Mutations in a minibinder directed at a Synergistota endonuclease

The site on this Synergistota endonuclease posed a problem of mixed chemistry. Leucine, phenylalanine and other nonpolar side chains lay beside charged arginines, along a stretch of short helices and loops. A binder had to cover the oily surface while accommodating the charges and exposed backbone next to it. All structures and outcomes described here were computed, and none was measured.

Target sequence (possibly a single domain): MLIAMDPGTEKFGWAVSGDAGDLILSGVSPIGDIDEWTKAVLRGDTGFLEERAVERSAVPYSFSFPGFVIAGSGTGSSECIGRLVSSGLRVEKVPESFSTLRGRDLYWRIHPPRGFRRLVPKGLLIPPRDVDDLAAWSLILDYICSKKEVSCNKVRGGIGGIQDA

Starting binder, 86 residues: SARALRRRLERYRRQPVSVEEHPAAARAFLRLAFMYMYAAERSPDPEDQRTAREARDFFAQDMRAYPEFVRRVEREARREFRRQGQ

Backbone model:
């Protein structure tokens, strides 16, 4: 399993995926929940995570803590990352590849548009909710791409890795 | 016609388009979408009427963050639609 957090000032997004990057759980939590969230991750408390999830796969899973949390390293992240480390989590930082486009594209991938919106490029569709949790998922996907040493444009809507892989 | 405009819109479906990173492509798509909405609103076909309402909803909801951009594009689309005798 892979786990990521997208830090913020008032809230944070988080995501849990399989080793291939398939989304299992994701949520958006108040910044004041970091310590409880960290304890839940360390203990494998799936009940706590599922109660706070805004996205959940229907596929059965067993929680397996990978030994670290992936975190975005952009502006305003240092306080959140510091709290994770102080609570005993090992953190793998990834370069922030910010894009409202990336979070929105991921939303529409799991919630396909209907009607007229099917004609609209995903970058022009605005989800009905904040997608900080899917931003955290994008960090997992970026992490996977960096470890495979292959250009991966799935989050950016590209398939350029097929010919080069 | 609404059907012809729908076909032109479908050609954008796979393109990378956003207001922030691809403003020219966004402008081109949104202009066609406005013209499609105007044509569909005038069609007697109930399915076109429903699609026009959905397009109006898209502009009101999904494009709510870009009011000035959308307003400019709407003016361009309305002018072009009128020039075509619509």

The site ran from G115 to P128 of the target. Every mutation was made in the binder, and each variant was built on and compared with the reference, the best design up to that point.

(1) Y12S, V17L and E54Y were introduced together. Y12 in helix 1 had grazed target P121, V17 in the following loop had rested on target P121 and L124, and E54 in helix 3 had hydrogen-bonded to the backbone of target F116. In silico, the combination lowered affinity sharply. No reliable bound arrangement emerged. Loss of the backbone hydrogen bond may have contributed, but the three effects could not be separated.

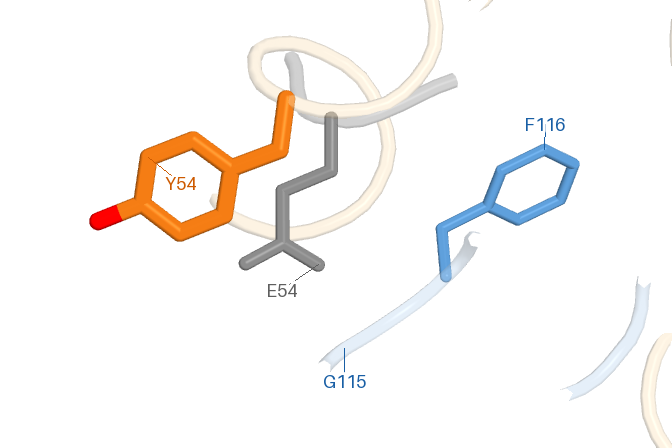
E54Y near target G115 and F116, with the variant laid onto the earlier design's pose, the old side chain in gray, the new one in orange and target residues in blue. Dashes in these pictures mark polar contacts in a single prediction; the text goes by what most predictions agree on, which may be fewer bonds.

(2) D57Q replaced a helix 3 aspartate that had formed a salt bridge with target R117. Binding was expected to be on par with that of the reference, which was retained. Q57 only brushed R117, binder Q61 gained a hydrogen bond to that arginine, and binder D62 lost its packing against target L125. The salt bridge appeared dispensable, perhaps because the new hydrogen bond compensated.

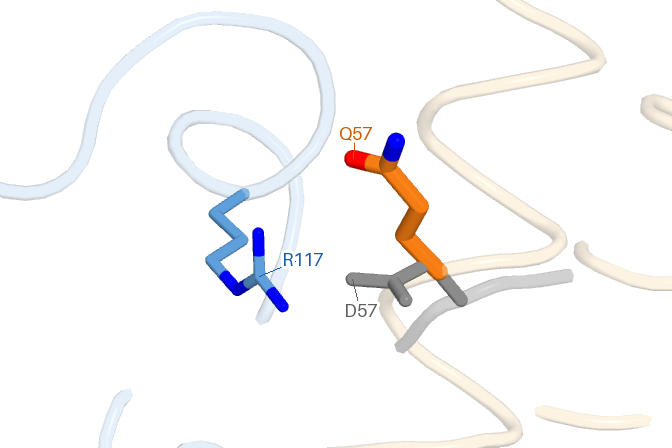
D57Q beside target R117.

(3) L9D changed a helix 1 leucine that had lightly touched target F116 and L119. The predicted verdict was a severely impaired binder. The variant could not be placed on the target with confidence. A carboxylate is costly to remove from water, and it probably suited these nonpolar surroundings poorly.

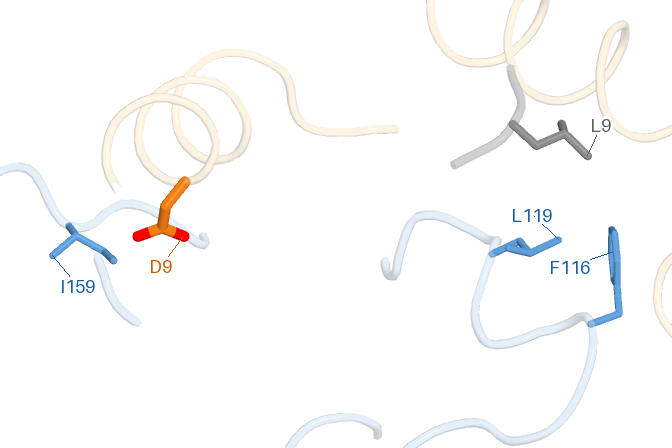
L9D near target F116, L119 and I159, with the variant laid onto the earlier design's pose.

(4) A55F enlarged a helix 3 alanine that had sat against target F116. The variant was predicted to perform worse than the reference. F55 barely reached F116, and binder Y36 lost contact with it. Binder E54 now leaned on F116 but no longer hydrogen-bonded to its backbone. The rigid ring seemed to have disturbed its neighbours without supplying useful contact of its own.

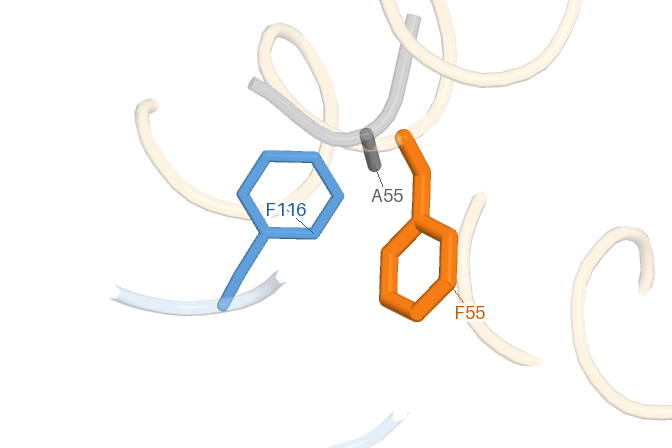
A55F beside target F116.

(5) F58I altered the helix 3 phenylalanine that had lain against target F116, V120, L124 and L125. Predicted affinity was greatly reduced, and no dependable complex was obtained. Because isoleucine is also nonpolar, the result suggested that shape mattered: a shorter, β-branched side chain probably could not fill the space occupied by the flat ring.

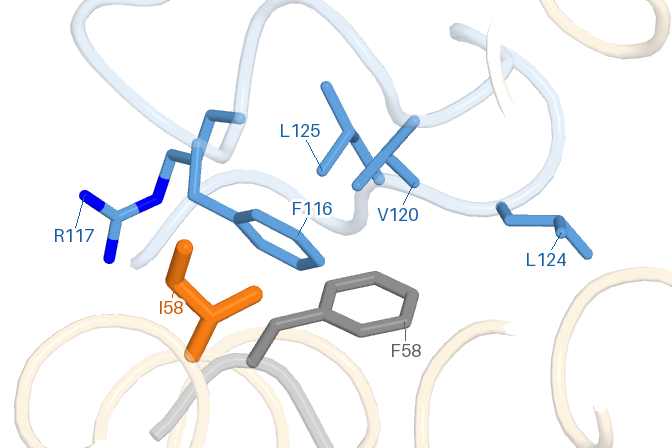
F58I among target F116, R117, V120, L124 and L125.

(6) L9V shortened the helix 1 leucine at the edge of target F116 and L119. In silico, it left affinity essentially unaltered and was not carried forward. V9 nestled against L119. Taken with L9D, this implied that nonpolar character mattered more here than exact size.

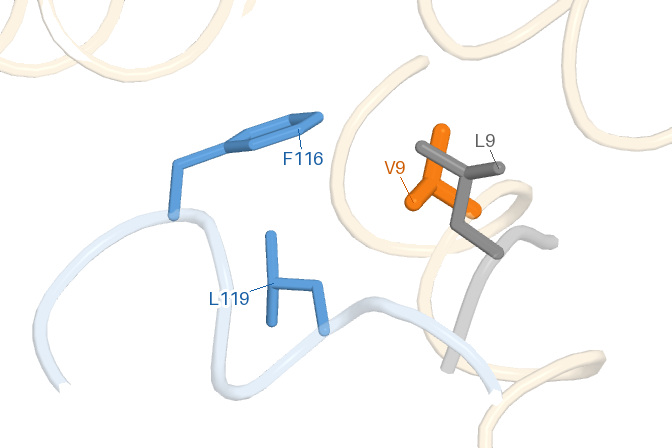
L9V near target F116 and L119.

(7) V17E, E54D and F58Q were combined. V17 had covered target P121 and L124, E54 had bonded to the target F116 backbone, and F58 had met the nonpolar cluster around target V120. Binding was expected to be far weaker than that of the reference, and the bound position was uncertain. Two nonpolar contacts had become polar and a hydrogen-bonding side chain had been shortened. Given F58I, losing the ring might have been enough, although this variant did not isolate it.

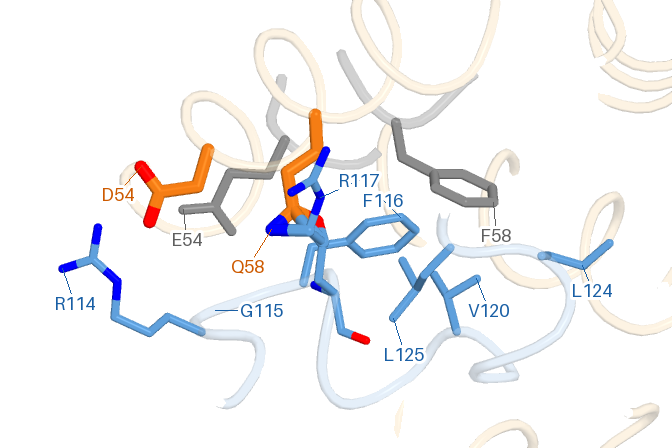
F58Q and E54D near target G115, F116, R117, V120, L124 and L125.

(8) V19T, E21P and F29Y were made together. The loop residues V19 and E21 had grazed target L124 and L101, respectively, while F29 in helix 2 had pressed against target L119, V120, P121 and L124. The predicted verdict was an equivalent binder, so the reference stood. Y29 kept its packing with V120, P121 and L124 and hydrogen-bonded to the L119 backbone. T19 skimmed target L101, R104 and G123, P21 made no steady contact, and binder D62 moved off target L125. Retaining an aromatic ring probably preserved the fit, but the added hydrogen bond brought no net gain in this combination.

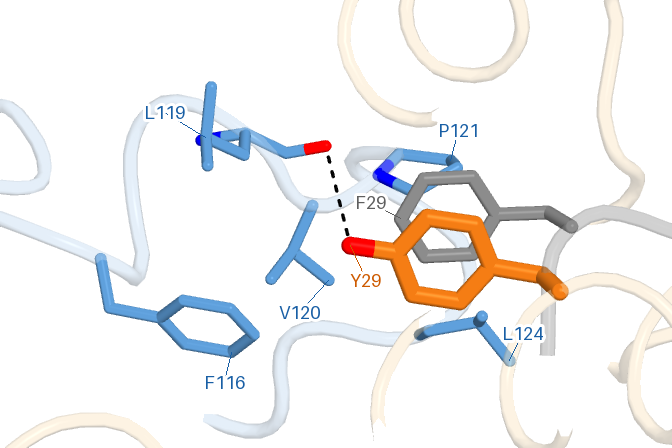
F29Y among target F116, L119, V120, P121 and L124.

(9) A33P replaced a helix 2 alanine that had made only marginal contact with target F116. The variant was predicted to perform far worse than the reference and found no convincing placement. So light a contact could hardly explain this. More likely, proline, which lacks a backbone NH, distorted the helix carrying binder F29, L30 and Y36.

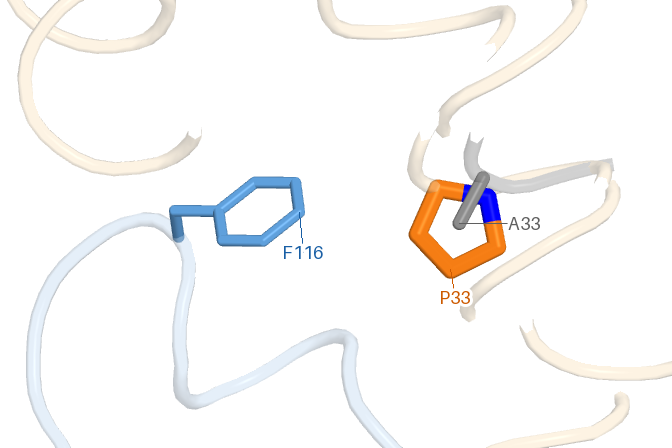
A33P near target F116.

(10) F29L, L30Y and D57S were tested as a set. F29 had spanned target L119 to P121 and L124, its helix 2 neighbour L30 had also touched L124, and D57 had paired with target R117. Predicted affinity fell steeply, and no trustworthy complex resulted. Since D57Q had been tolerated, the helix 2 mutations were the likelier cause, though neither was examined alone.

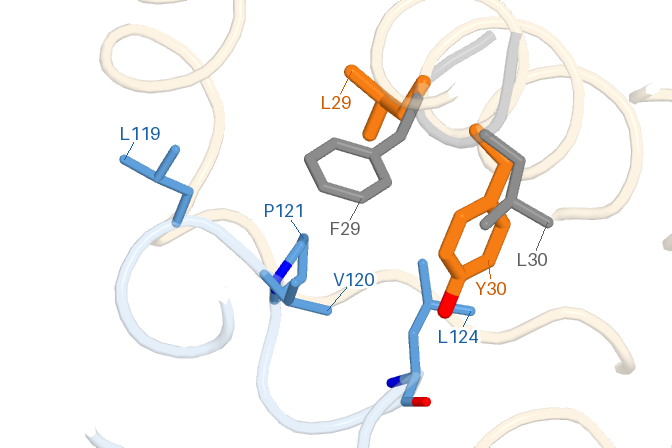
F29L and L30Y near target L119, V120, P121 and L124, with the variant laid onto the earlier design's pose.

(11) V17F, A55F and R64F added three phenylalanines. V17 had contacted target P121 and L124, A55 had contacted target F116, and R64 in helix 3 had brushed target I126 and P127. In silico, the set lowered affinity markedly, leaving the binding mode unresolved. A55F had been unfavorable alone, and the other rings may have added crowding.

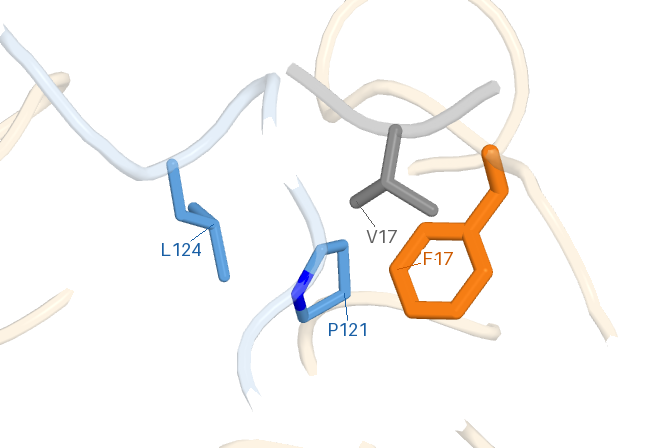
V17F near target P121 and L124.

(12) L30P changed the helix 2 leucine that had rested on target L124. Binding was expected to be much weaker than that of the reference. No well-defined complex was found. As with A33P, a disrupted helix was plausible, here compounded by removal of a nonpolar contact.

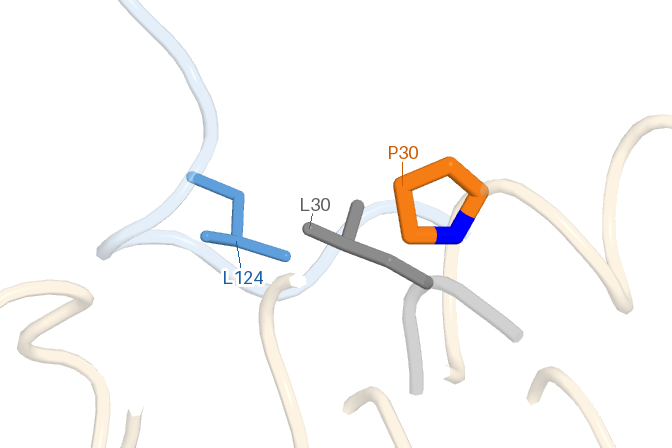
L30P near target L124.

(13) A33W put the largest side chain in place of the helix 2 alanine bordering target F116. The predicted verdict was a badly impaired binder, with no reliable position on the target. Tryptophan is compatible with helices, so lack of room was the more likely explanation. Position 33 appeared to need a residue that was both small and helix-forming.

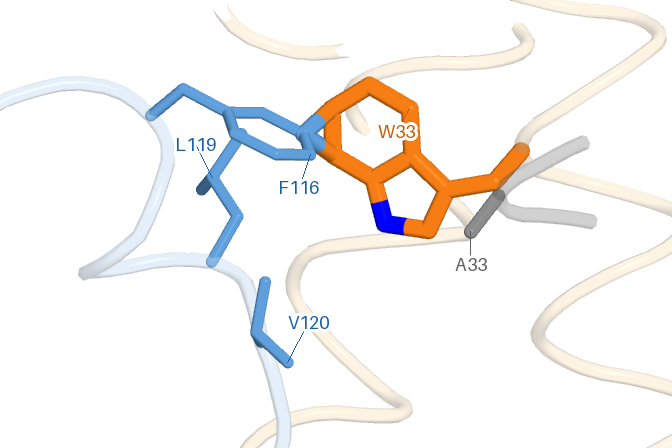
A33W near target F116, L119 and V120.

(14) V17I added one carbon to the loop valine lying on target P121 and L124. The variant was predicted to perform on par with the reference and was not adopted. I17 met the same residues, presumably because it kept the branched, nonpolar shape of valine.

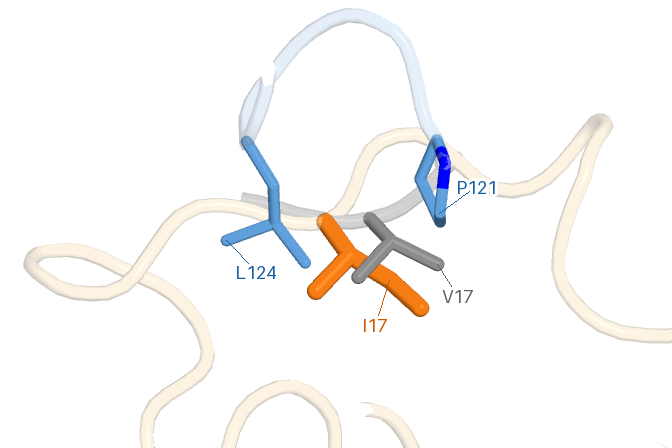
V17I beside target P121 and L124.

(15) V17Y, L30R and R64Y were combined. V17 and L30 had both contacted target L124, V17 had also met P121, and R64 had lain at the fringe of target I126 and P127. Predicted affinity was strongly reduced, and the binder could not be confidently located. Extra bulk at position 17 or a charge beside L124 could each have been responsible.

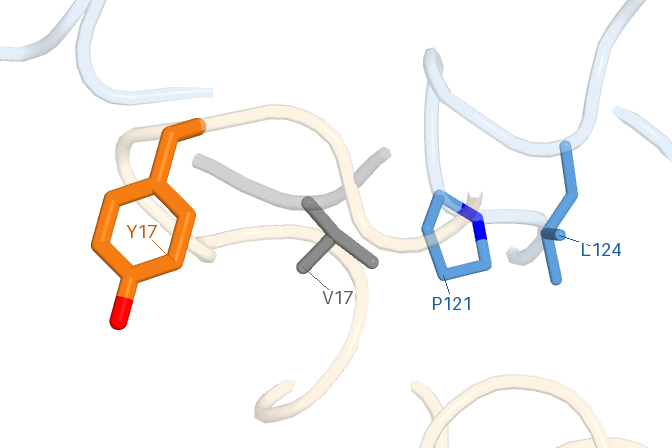
V17Y near target P121 and L124.

(16) A55E, D62M and R64K were introduced along helix 3. A55 had touched target F116, and R64 had grazed target I126 and P127. D62 had formed a salt bridge with target R117, contacted L125 and hydrogen-bonded to the I126 backbone. In silico, the combination raised affinity, and it became the reference. E55 still lay against F116, M62 settled on target L124, and K64 had no steady contact. Binder A65 gained contact with I126, while binder F58 withdrew from L124 and L125. Methionine's flexible, nonpolar chain may have suited this surface better than a carboxylate, and glutamate may have bent around F116 as phenylalanine could not. No single mutation could be credited.

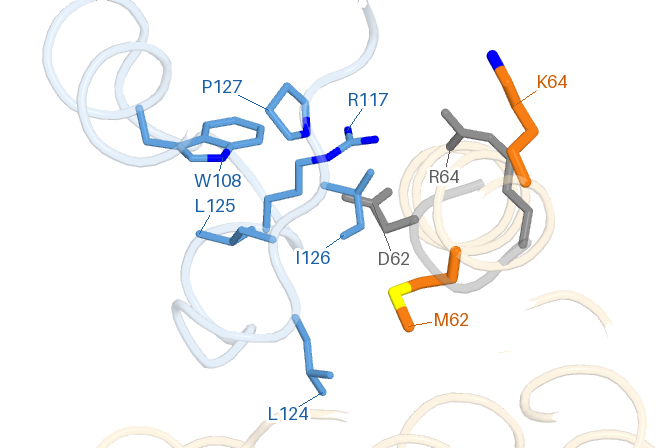
D62M and R64K near target W108, R117, L124, L125, I126 and P127.

(17) Q61V, made on this new reference, replaced a helix 3 glutamine that had lain against target I126 and P128. Binding was expected to be stronger than that of the reference, and the mutation was kept. V61 touched the same residues. Binder M62 and Y66 gained contact with I126, while A65 lost it. A compact nonpolar side chain probably matched the isoleucine and proline better than an amide did, and let its neighbours close around I126.

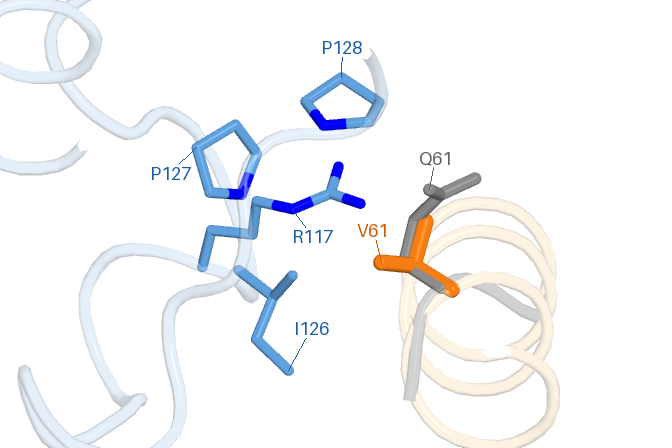
Q61V near target R117, I126, P127 and P128.

The best design overall carried A55E, Q61V, D62M and R64K. It was predicted to bind far better than the starting binder, with a confidently modelled interface.

Final sequence: SARALRRRLERYRRQPVSVEEHPAAARAFLRLAFMYMYAAERSPDPEDQRTAREERDFFAVMMKAYPEFVRRVEREARREFRRQGQ

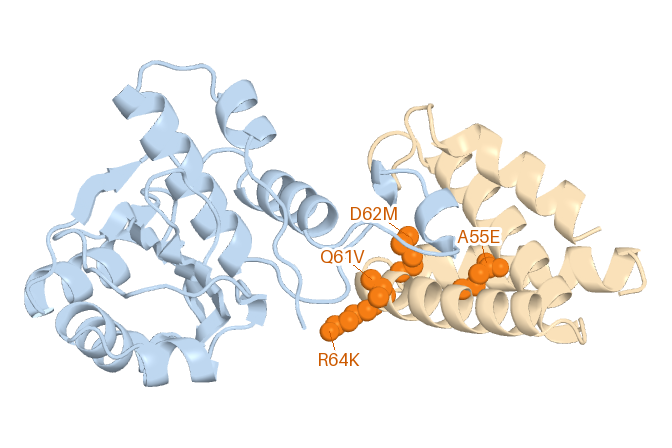
The final complex, with the target in pale blue, the binder in pale orange and side chains that differ from the start as orange spheres.

Overall, the predictions favored close nonpolar coverage of target F116, L119 to P121, L124, I126 and P128. On the binder, they favored phenylalanine at 58, an aromatic ring at 29, leucine at 30, valine or isoleucine at 17, a nonpolar residue at 9 and alanine at 33, although the evidence at 29 came only from combined mutations. In the final model, binder Y36 and E55 flanked target F116, E54 bonded to its backbone, and R6, E10 and R13 lay against target L119. Toward target I126, valine at 61 was favored, as was methionine at 62 within its combination, whereas the salt bridges to target R117 appeared expendable. The predictions argued against proline in helix 2, large rings at 33 or 55, a carboxylate at 9 and removal of the ring at 58.